Client: The target is a bacterial KANL3/Tex30 alpha/beta hydrolase-like domain-containing protein.

Target sequence: MTSLAAAAEPLPRVRGIVFFGFPLHRPGTPGTDRAEHLSDVTIPMLFLQGTRDKLADLNLLQPICSKLKATLHIIDGGDHSFNVRKSADKTMDDAYDEMAEVVARWAKG

Starting minibinder: PPPELREPVFEARISEDDRFRLRLYRGDDGRPPFLVLRQGDADIVAFSDDPEDLLDRFFRRLARALRR

Backbone model:
Amino acid sequence: MTSLAAAAEPLPRVRGIVFFGFPLHRPGTPGTDRAEHLSDVTIPMLFLQGTRDKLADLNLLQPICSKLKATLHIIDGGDHSFNVRKSADKTMDDAYDEMAEVVARWAKG
Amino acid sequence: PPPELREPVFEARISEDDRFRLRLYRGDDGRPPFLVLRQGDADIVAFSDDPEDLLDRFFRRLARALRR
Repeated sequence: MTSLAAAAEPLPRVRGIVFFGFPLHRPGTPGTDRAEHLSDVTIPMLFLQGTRDKLADLNLLQPICSKLKATLHIIDGGDHSFNVRKSADKTMDDAYDEMAEVVARWAKG
Repeated sequence: PPPELREPVFEARISEDDRFRLRLYRGDDGRPPFLVLRQGDADIVAFSDDPEDLLDRFFRRLARALRR
């Protein structure tokens, strides 16, 4: 995923990148090495990330996005596939509606 | 090759005035497929672990959101 993002940026028509769940690290093994190449990306980036995503500790991802001046939108209750527990006030359909609104606003901006 | 030089596996208009198109491209050399939101000559590339599932769940919602 990270190498595809780096490869896509030099292309003359690409103006932005959206990550639907950036795989920052393996579960249980926090780290930031997989994000090192993102400093070479010069076009806007949008990260859509769930609070229950085991592949990306938000305490690690938030500062990365801030340093990159990337947009981070957090999906409360979402896992890596943006599934939401039944006991939450939000459903999977609500999560996808939220992401679509965010992407639409970001694409138009 | 760049997405604008390849034939997409799937393409659909997602706005009434043809401003936005959503494309699914086959990955090269064992790479996974990926989605592109095209507006005129400009592309937004979207990465997901399952871009075909994302397309199925996301396409109509994105089209609706872009109409607003």

Consultant: The structures and binding effects discussed here all come from computation, not measurement.

Client: Does changing binder Phe58 to Val and Arg61 to Tyr improve binding, or is it a liability?

Consultant: It's a large predicted liability, so the starting design stays. In the binder's helix, Phe58 rests against target Phe20, Met99, Ala100 and Val103, while Arg61 forms salt bridges with target Asp93 and Asp97. The candidate cannot be placed reliably on the target. Valine may be too small for that hydrophobic patch, and tyrosine lacks the charge, but their effects can't be separated.

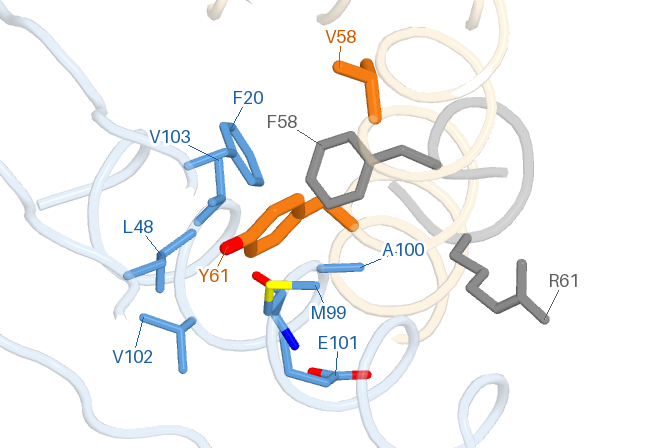
Phe58 to Val and Arg61 to Tyr, laid onto the earlier pose near target Phe20, Met99 and Val103, with old side chains gray, new ones orange and target residues blue. Dashes in these pictures mark polar contacts in a single prediction; only those that persist from model to model count as bonds in the text.

Client: Is the candidate with Asp41 to Met and Asp43 to Glu a better binder than the best design so far?

Consultant: No, it's predicted to be poorer. Binder position 41 only grazes target Arg13 either way. Glu43, like aspartate, pairs its backbone with target Arg13 and Arg15 and touches Val14. These contacts don't explain the decline.

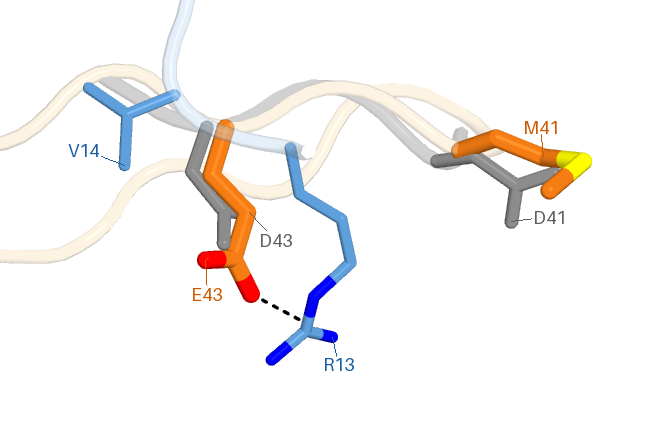
Asp41 to Met and Asp43 to Glu beside target Arg13 and Val14.

Client: Tell me whether Leu5 to Glu with Ala42 to Ser raises, lowers or preserves binding.

Consultant: It raises predicted binding, and both substitutions carry forward. Ala42, on the binder strand that pairs with the target, lies against target Arg15. Serine keeps that contact and adds a hydrogen bond to it. That plausibly helps, though Glu5 could contribute from its loop, where neither it nor leucine makes lasting target contact.

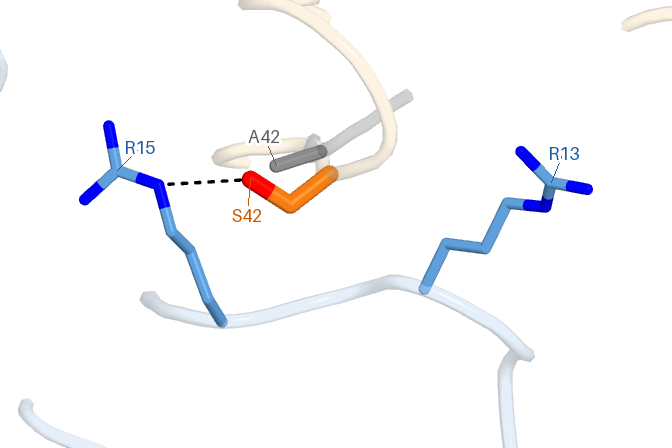
Ala42 to Ser beside target Arg13 and Arg15.

Client: How does Arg57 to Ile with Arg61 to Lys stack up against the best design so far?

Consultant: Behind it in predicted binding. On the binder helix, Ile57 loses arginine's hydrogen bond to target Tyr96 but still touches that ring and reaches target Met92. Lys61 keeps the salt bridges to target Asp93 and Asp97. With contacts both gained and lost, the cause is unclear.

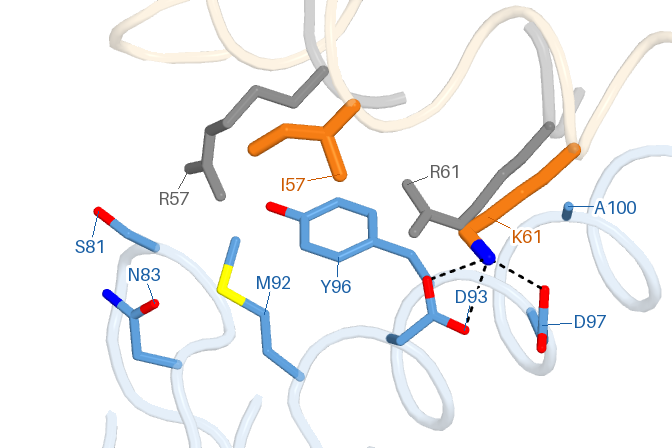
Arg57 to Ile and Arg61 to Lys near target Met92, Asp93, Tyr96 and Asp97.

Client: Could changing the binder's Phe20 to Arg and Phe58 to Leu weaken the interaction?

Consultant: Unlikely; they are predicted to strengthen it, and both are kept. Binder position 20 has no persistent target contact before or after. Leu58 stays against the target's Phe20 and Tyr96 while giving up Met99 and Ala100. An aromatic ring thus seems unnecessary here, although the contacts don't account for the gain.

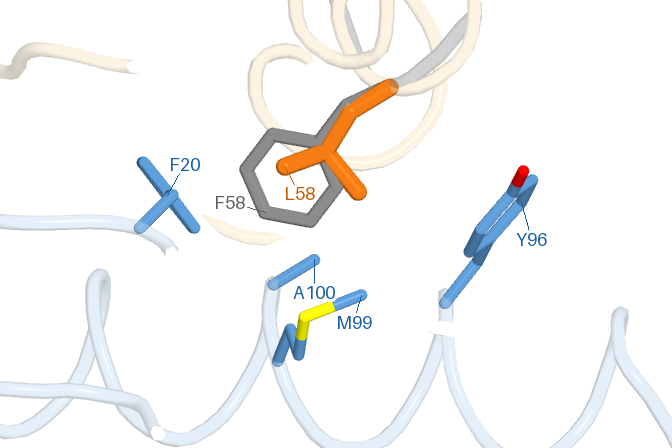
Phe58 to Leu among target Phe20, Tyr96, Met99 and Ala100.

Client: Is Val45 to Asp with Asp50 to Tyr an improvement or a liability?

Consultant: A severe liability in the predictions, with no dependable bound arrangement. Binder Val45 covers target Val14 and pairs its backbone with target Gly16 and Val18, while Asp50, in a binder loop, hydrogen-bonds to target Ser81. Aspartate is a poor strand former and costly to bury, so position 45 is my suspect, though the bulky tyrosine may share the blame.

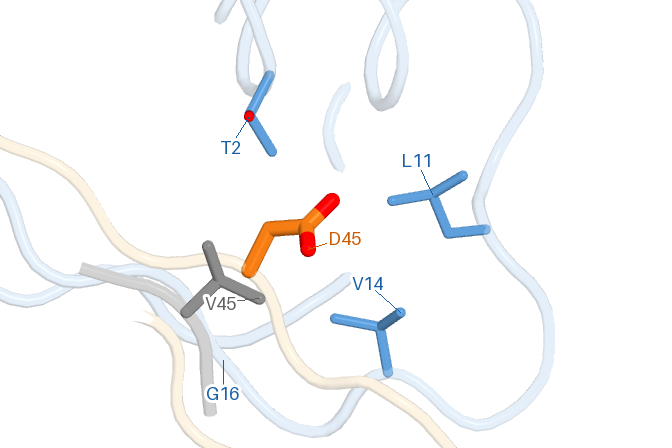
Val45 to Asp near target Leu11, Val14 and Gly16.

Client: Do Glu4 to Asp and Leu58 to Ile make a better binder?

Consultant: No, the two designs are predicted to be on par, so neither substitution is kept. Binder position 4 only brushes target Arg13 in both. Ile58 retains leucine's contacts with target Phe20 and Tyr96 and adds Met99, suggesting that this patch accepts either shape of a similarly sized hydrophobic side chain.

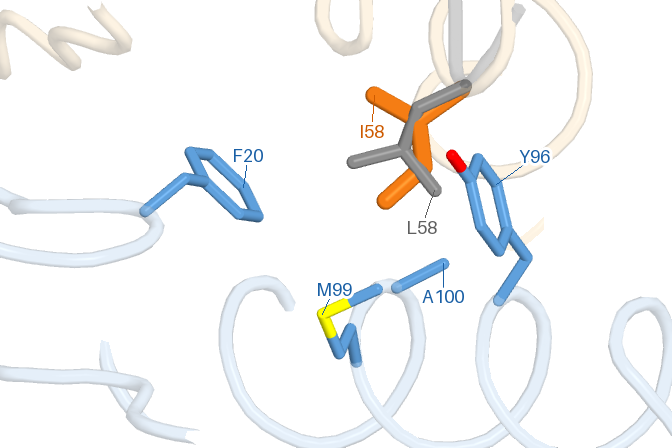
Leu58 to Ile among target Phe20, Tyr96, Met99 and Ala100.

Client: Does combining Arg38 to Lys, Asp43 to Pro, Ile44 to Arg and Asp50 to Ser raise, lower or preserve binding?

Consultant: It lowers predicted binding sharply. Binder Ile44 nestles against target Arg15, Gly16, Trp106 and Ala107. Arg44 loses that packing and brings a positive charge close to target Arg15. Pro43, lacking an amide hydrogen, loses the backbone bonds to target Arg13 and Arg15, and the binder shifts position. Ser50 drops the hydrogen bond to target Ser81, and Lys38 no longer sits by target Arg13. Disturbed strand pairing is the likeliest cause, but no substitution is isolated.

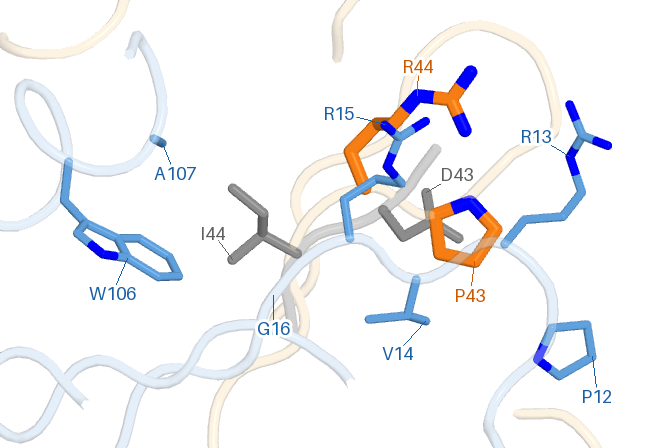
Asp43 to Pro and Ile44 to Arg near target Arg13, Arg15 and Trp106.

Client: How does Asp43 to Met with Leu66 to Glu compare with the best design so far?

Consultant: Far behind it in computed binding. Met43 preserves the backbone pairing, and its packing moves from target Arg13 to Val14. Near the end of the binder helix, Leu66 leans on target Ala104, which Glu66 hardly reaches. Trading that hydrophobic contact for a charge may be costly, though methionine can't be cleared.

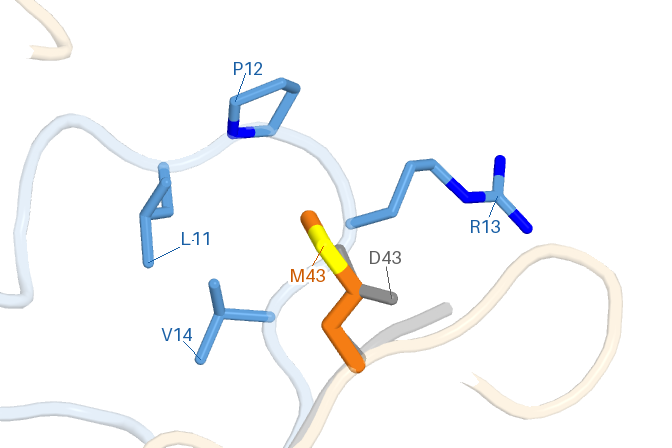
Asp43 to Met beside target Leu11, Pro12, Arg13 and Val14.

Client: Could Pro3 to Val, Asp50 to Leu, Leu54 to Arg and Asp56 to Ala weaken the interaction?

Consultant: Unlikely; they are expected to strengthen it, and all four carry forward. Val3 keeps proline's contact with target Leu11 and adds Pro10. Leu50 gives up the hydrogen bond to target Ser81 but lies against both Ser81 and Tyr96. On the helix, Leu54 touches target Phe20, Phe82 and Tyr96, whereas Arg54 runs along target Met92 and Tyr96 and hydrogen-bonds to Asn83 and the Ser81 backbone. Its long stem and polar tip seem suited to this mixed surface. Binder position 56 stays out of the interface, and the credit belongs to the group.

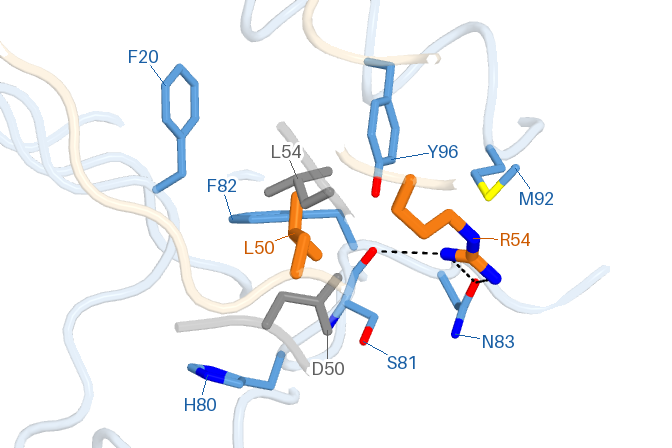
Asp50 to Leu and Leu54 to Arg near target Ser81, Asn83, Met92 and Tyr96.

Client: Do Asp43 to Arg and Arg61 to Gln improve binding, or are they a liability?

Consultant: Neither; they are predicted to be neutral and aren't adopted. Arg43 keeps the strand pairing, adds contact with target Leu11 and Pro12, and hydrogen-bonds to the Pro12 backbone. Gln61 replaces the salt bridges to target Asp93 and Asp97 with a hydrogen bond to Asp97. The effects may cancel, or both may be small.

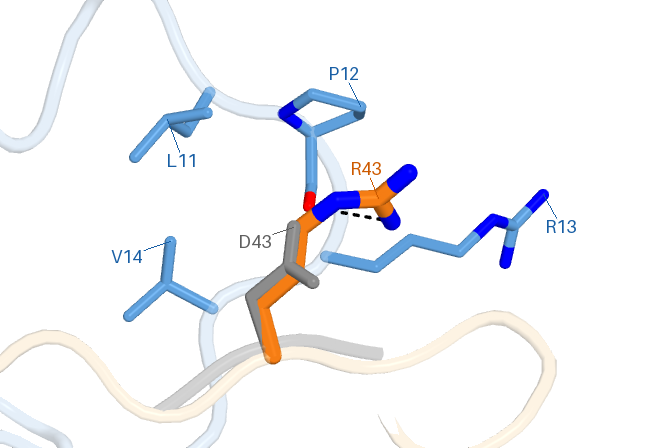
Asp43 to Arg beside target Leu11, Pro12, Arg13 and Val14.

Client: Is the version with Ser42 to Val and Asp43 to Thr a better binder?

Consultant: No, its modelled binding is on par, so the best design so far stands. Val42 still touches target Arg15 but loses the hydrogen bond to it and the contact with Arg13. Thr43 keeps the backbone pairing and adds target Val14. Both new residues favor strands, which might offset the lost bond.

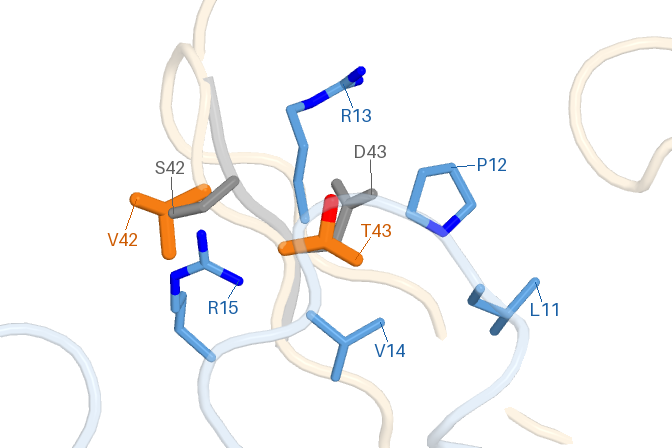
Ser42 to Val and Asp43 to Thr along target Arg13, Val14 and Arg15.

Client: Tell me whether Asp43 to Ala, Pro51 to Ser, Phe59 to Ala and Arg61 to Ala raise, lower or preserve binding.

Consultant: They preserve predicted binding, and none is kept. Ala43 makes the same backbone bonds as aspartate, while binder positions 51 and 59 have little or no target contact either way. Ala61 loses the salt bridges to target Asp93 and Asp97, which suggests that those bridges are dispensable in this design.

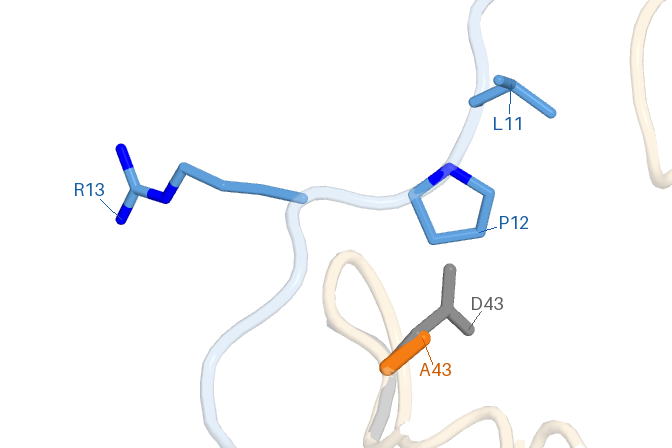
Asp43 to Ala beside target Leu11, Pro12 and Arg13.

Client: How does Phe47 to Leu with Arg68 to Asp stack up?

Consultant: Roughly level in predicted binding, so nothing changes. Leu47 keeps the backbone bonds to target Val18 and Phe20 and the packing against Leu4 and Phe19, but no longer reaches Ala7 or Ile17. At the binder's tip, Asp68 loses the salt bridge to target Glu101. A smaller hydrophobic residue apparently suffices at 47 while the strand stays paired.

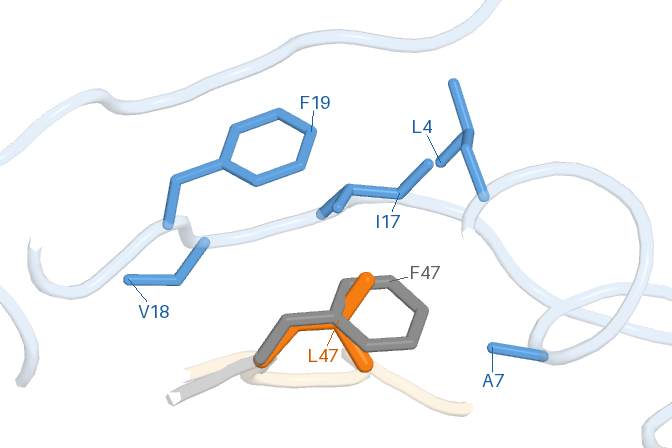
Phe47 to Leu among target Leu4, Ala7, Ile17 and Phe19.

Client: Could Ile44 to Asn with Leu62 to Lys weaken the interaction?

Consultant: Yes, it is predicted to weaken it greatly, leaving no trustworthy model of the complex. Binder Ile44 fits against target Arg15, Gly16, Trp106 and Ala107, and binder Leu62 against target Phe20, Ala100 and Val103. Polar or charged replacements probably suit these largely nonpolar sites poorly, though either substitution could dominate.

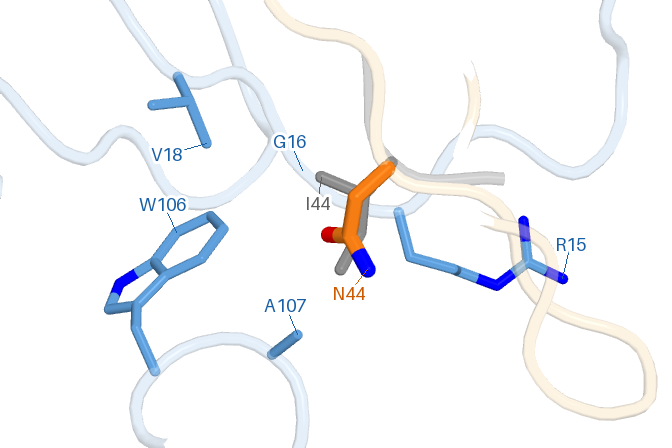
Ile44 to Asn near target Arg15, Gly16, Trp106 and Ala107.

Client: Is Asp41 to Ser with Arg54 to Trp an improvement or a liability?

Consultant: Neither; the computed effect is neutral, and the pair is left out. Binder position 41 still just skims target Arg13. Trp54 keeps a hydrogen bond to the target's Ser81 backbone, swaps the one to Asn83 for one to Tyr96, and settles against target Phe20, Phe82, Tyr96 and Met99. Broader packing need not raise predicted affinity.

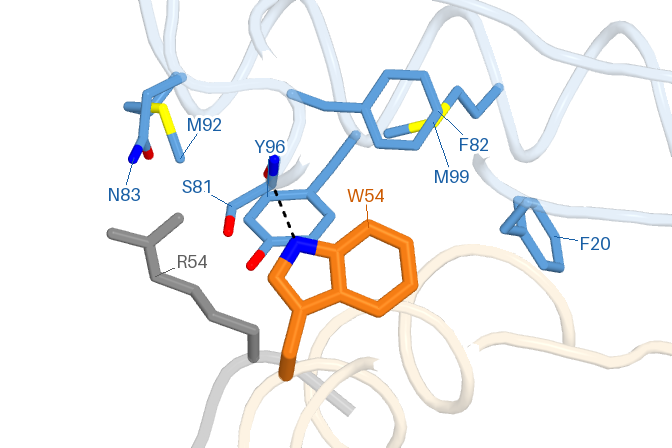
Arg54 to Trp among target Phe20, Ser81, Phe82, Asn83 and Tyr96.

Client: Do Asp43 to Phe and Arg54 to Leu give a better binder than the best design so far?

Consultant: No, they're on par in the predictions and aren't retained. Phe43 keeps the pairing and adds contact with target Leu11, Pro12 and Val14. Leu54 touches target Met92 but loses Tyr96 and arginine's hydrogen bonds. Either the new ring compensates, or Arg54 matters less than its contacts suggest.

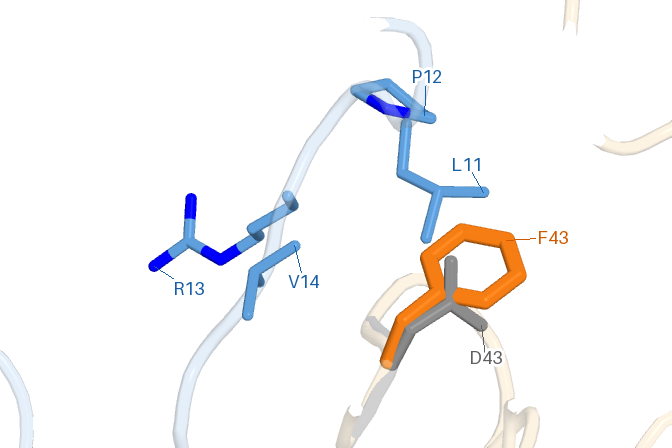
Asp43 to Phe beside target Leu11, Pro12, Arg13 and Val14.

Client: Does Asp43 to Ser with Leu62 to Ile raise, lower or preserve binding?

Consultant: It preserves modelled binding, and neither substitution is taken up. Ser43 maintains the backbone bonds to target Arg13 and Arg15. Ile62 stays against target Phe20 and Ala100 while losing Val103, so similar hydrophobic bulk appears sufficient.

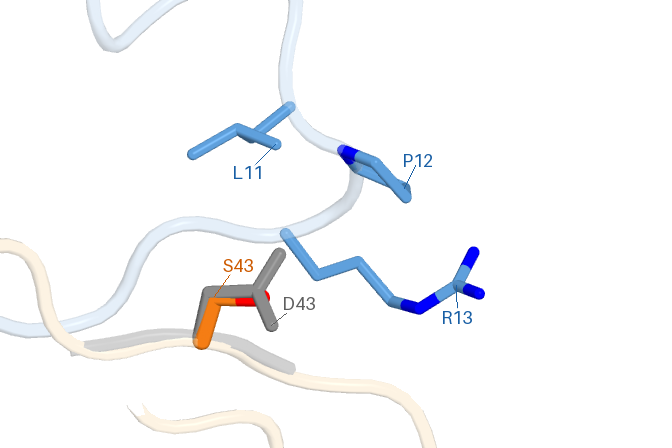
Asp43 to Ser beside target Leu11, Pro12 and Arg13.

Client: Which design is best overall?

Consultant: The one combining Pro3 to Val, Leu5 to Glu, Phe20 to Arg, Ala42 to Ser, Asp50 to Leu, Leu54 to Arg, Asp56 to Ala and Phe58 to Leu. It is predicted to bind far better than the start, with a confidently modelled interface.

Final sequence: PPVEEREPVFEARISEDDRRRLRLYRGDDGRPPFLVLRQGDSDIVAFSDLPEDRLARLFRRLARALRR

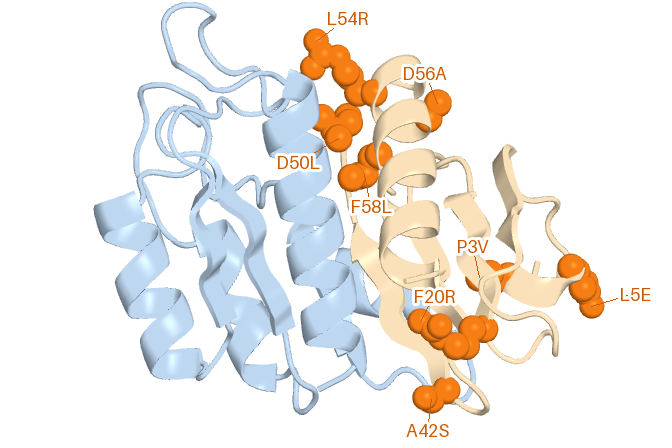
The final complex, with the target pale blue, the binder pale orange and side chains that differ from the start as orange spheres.

Client: What does this target want from a binder?

Consultant: The predictions favor a binder strand, positions 42 to 47, whose backbone pairs with the target from Arg13 to Phe20. Since substitutions come in groups, single-position preferences are inferences. That strand does well with hydrophobic Ile44 and Val45, Phe or Leu at 47, and Ser or Val at 42. Position 43 works mainly through its backbone and accepts side chains as different as Ala, Arg and Phe, although candidates with Glu, Met or Pro there fare worse.

On the binder helix, the predictions favor Leu or Ile at 58 and 62, around target Phe20, and Leu at 66, against target Ala104. Position 54 accommodates Arg, Trp or Leu, and the salt bridges from 61 and 68 look optional. The main things to avoid are proline in the pairing strand, shrinking 58 to valine, and polar or charged side chains at 44, 45, 62 and probably 66.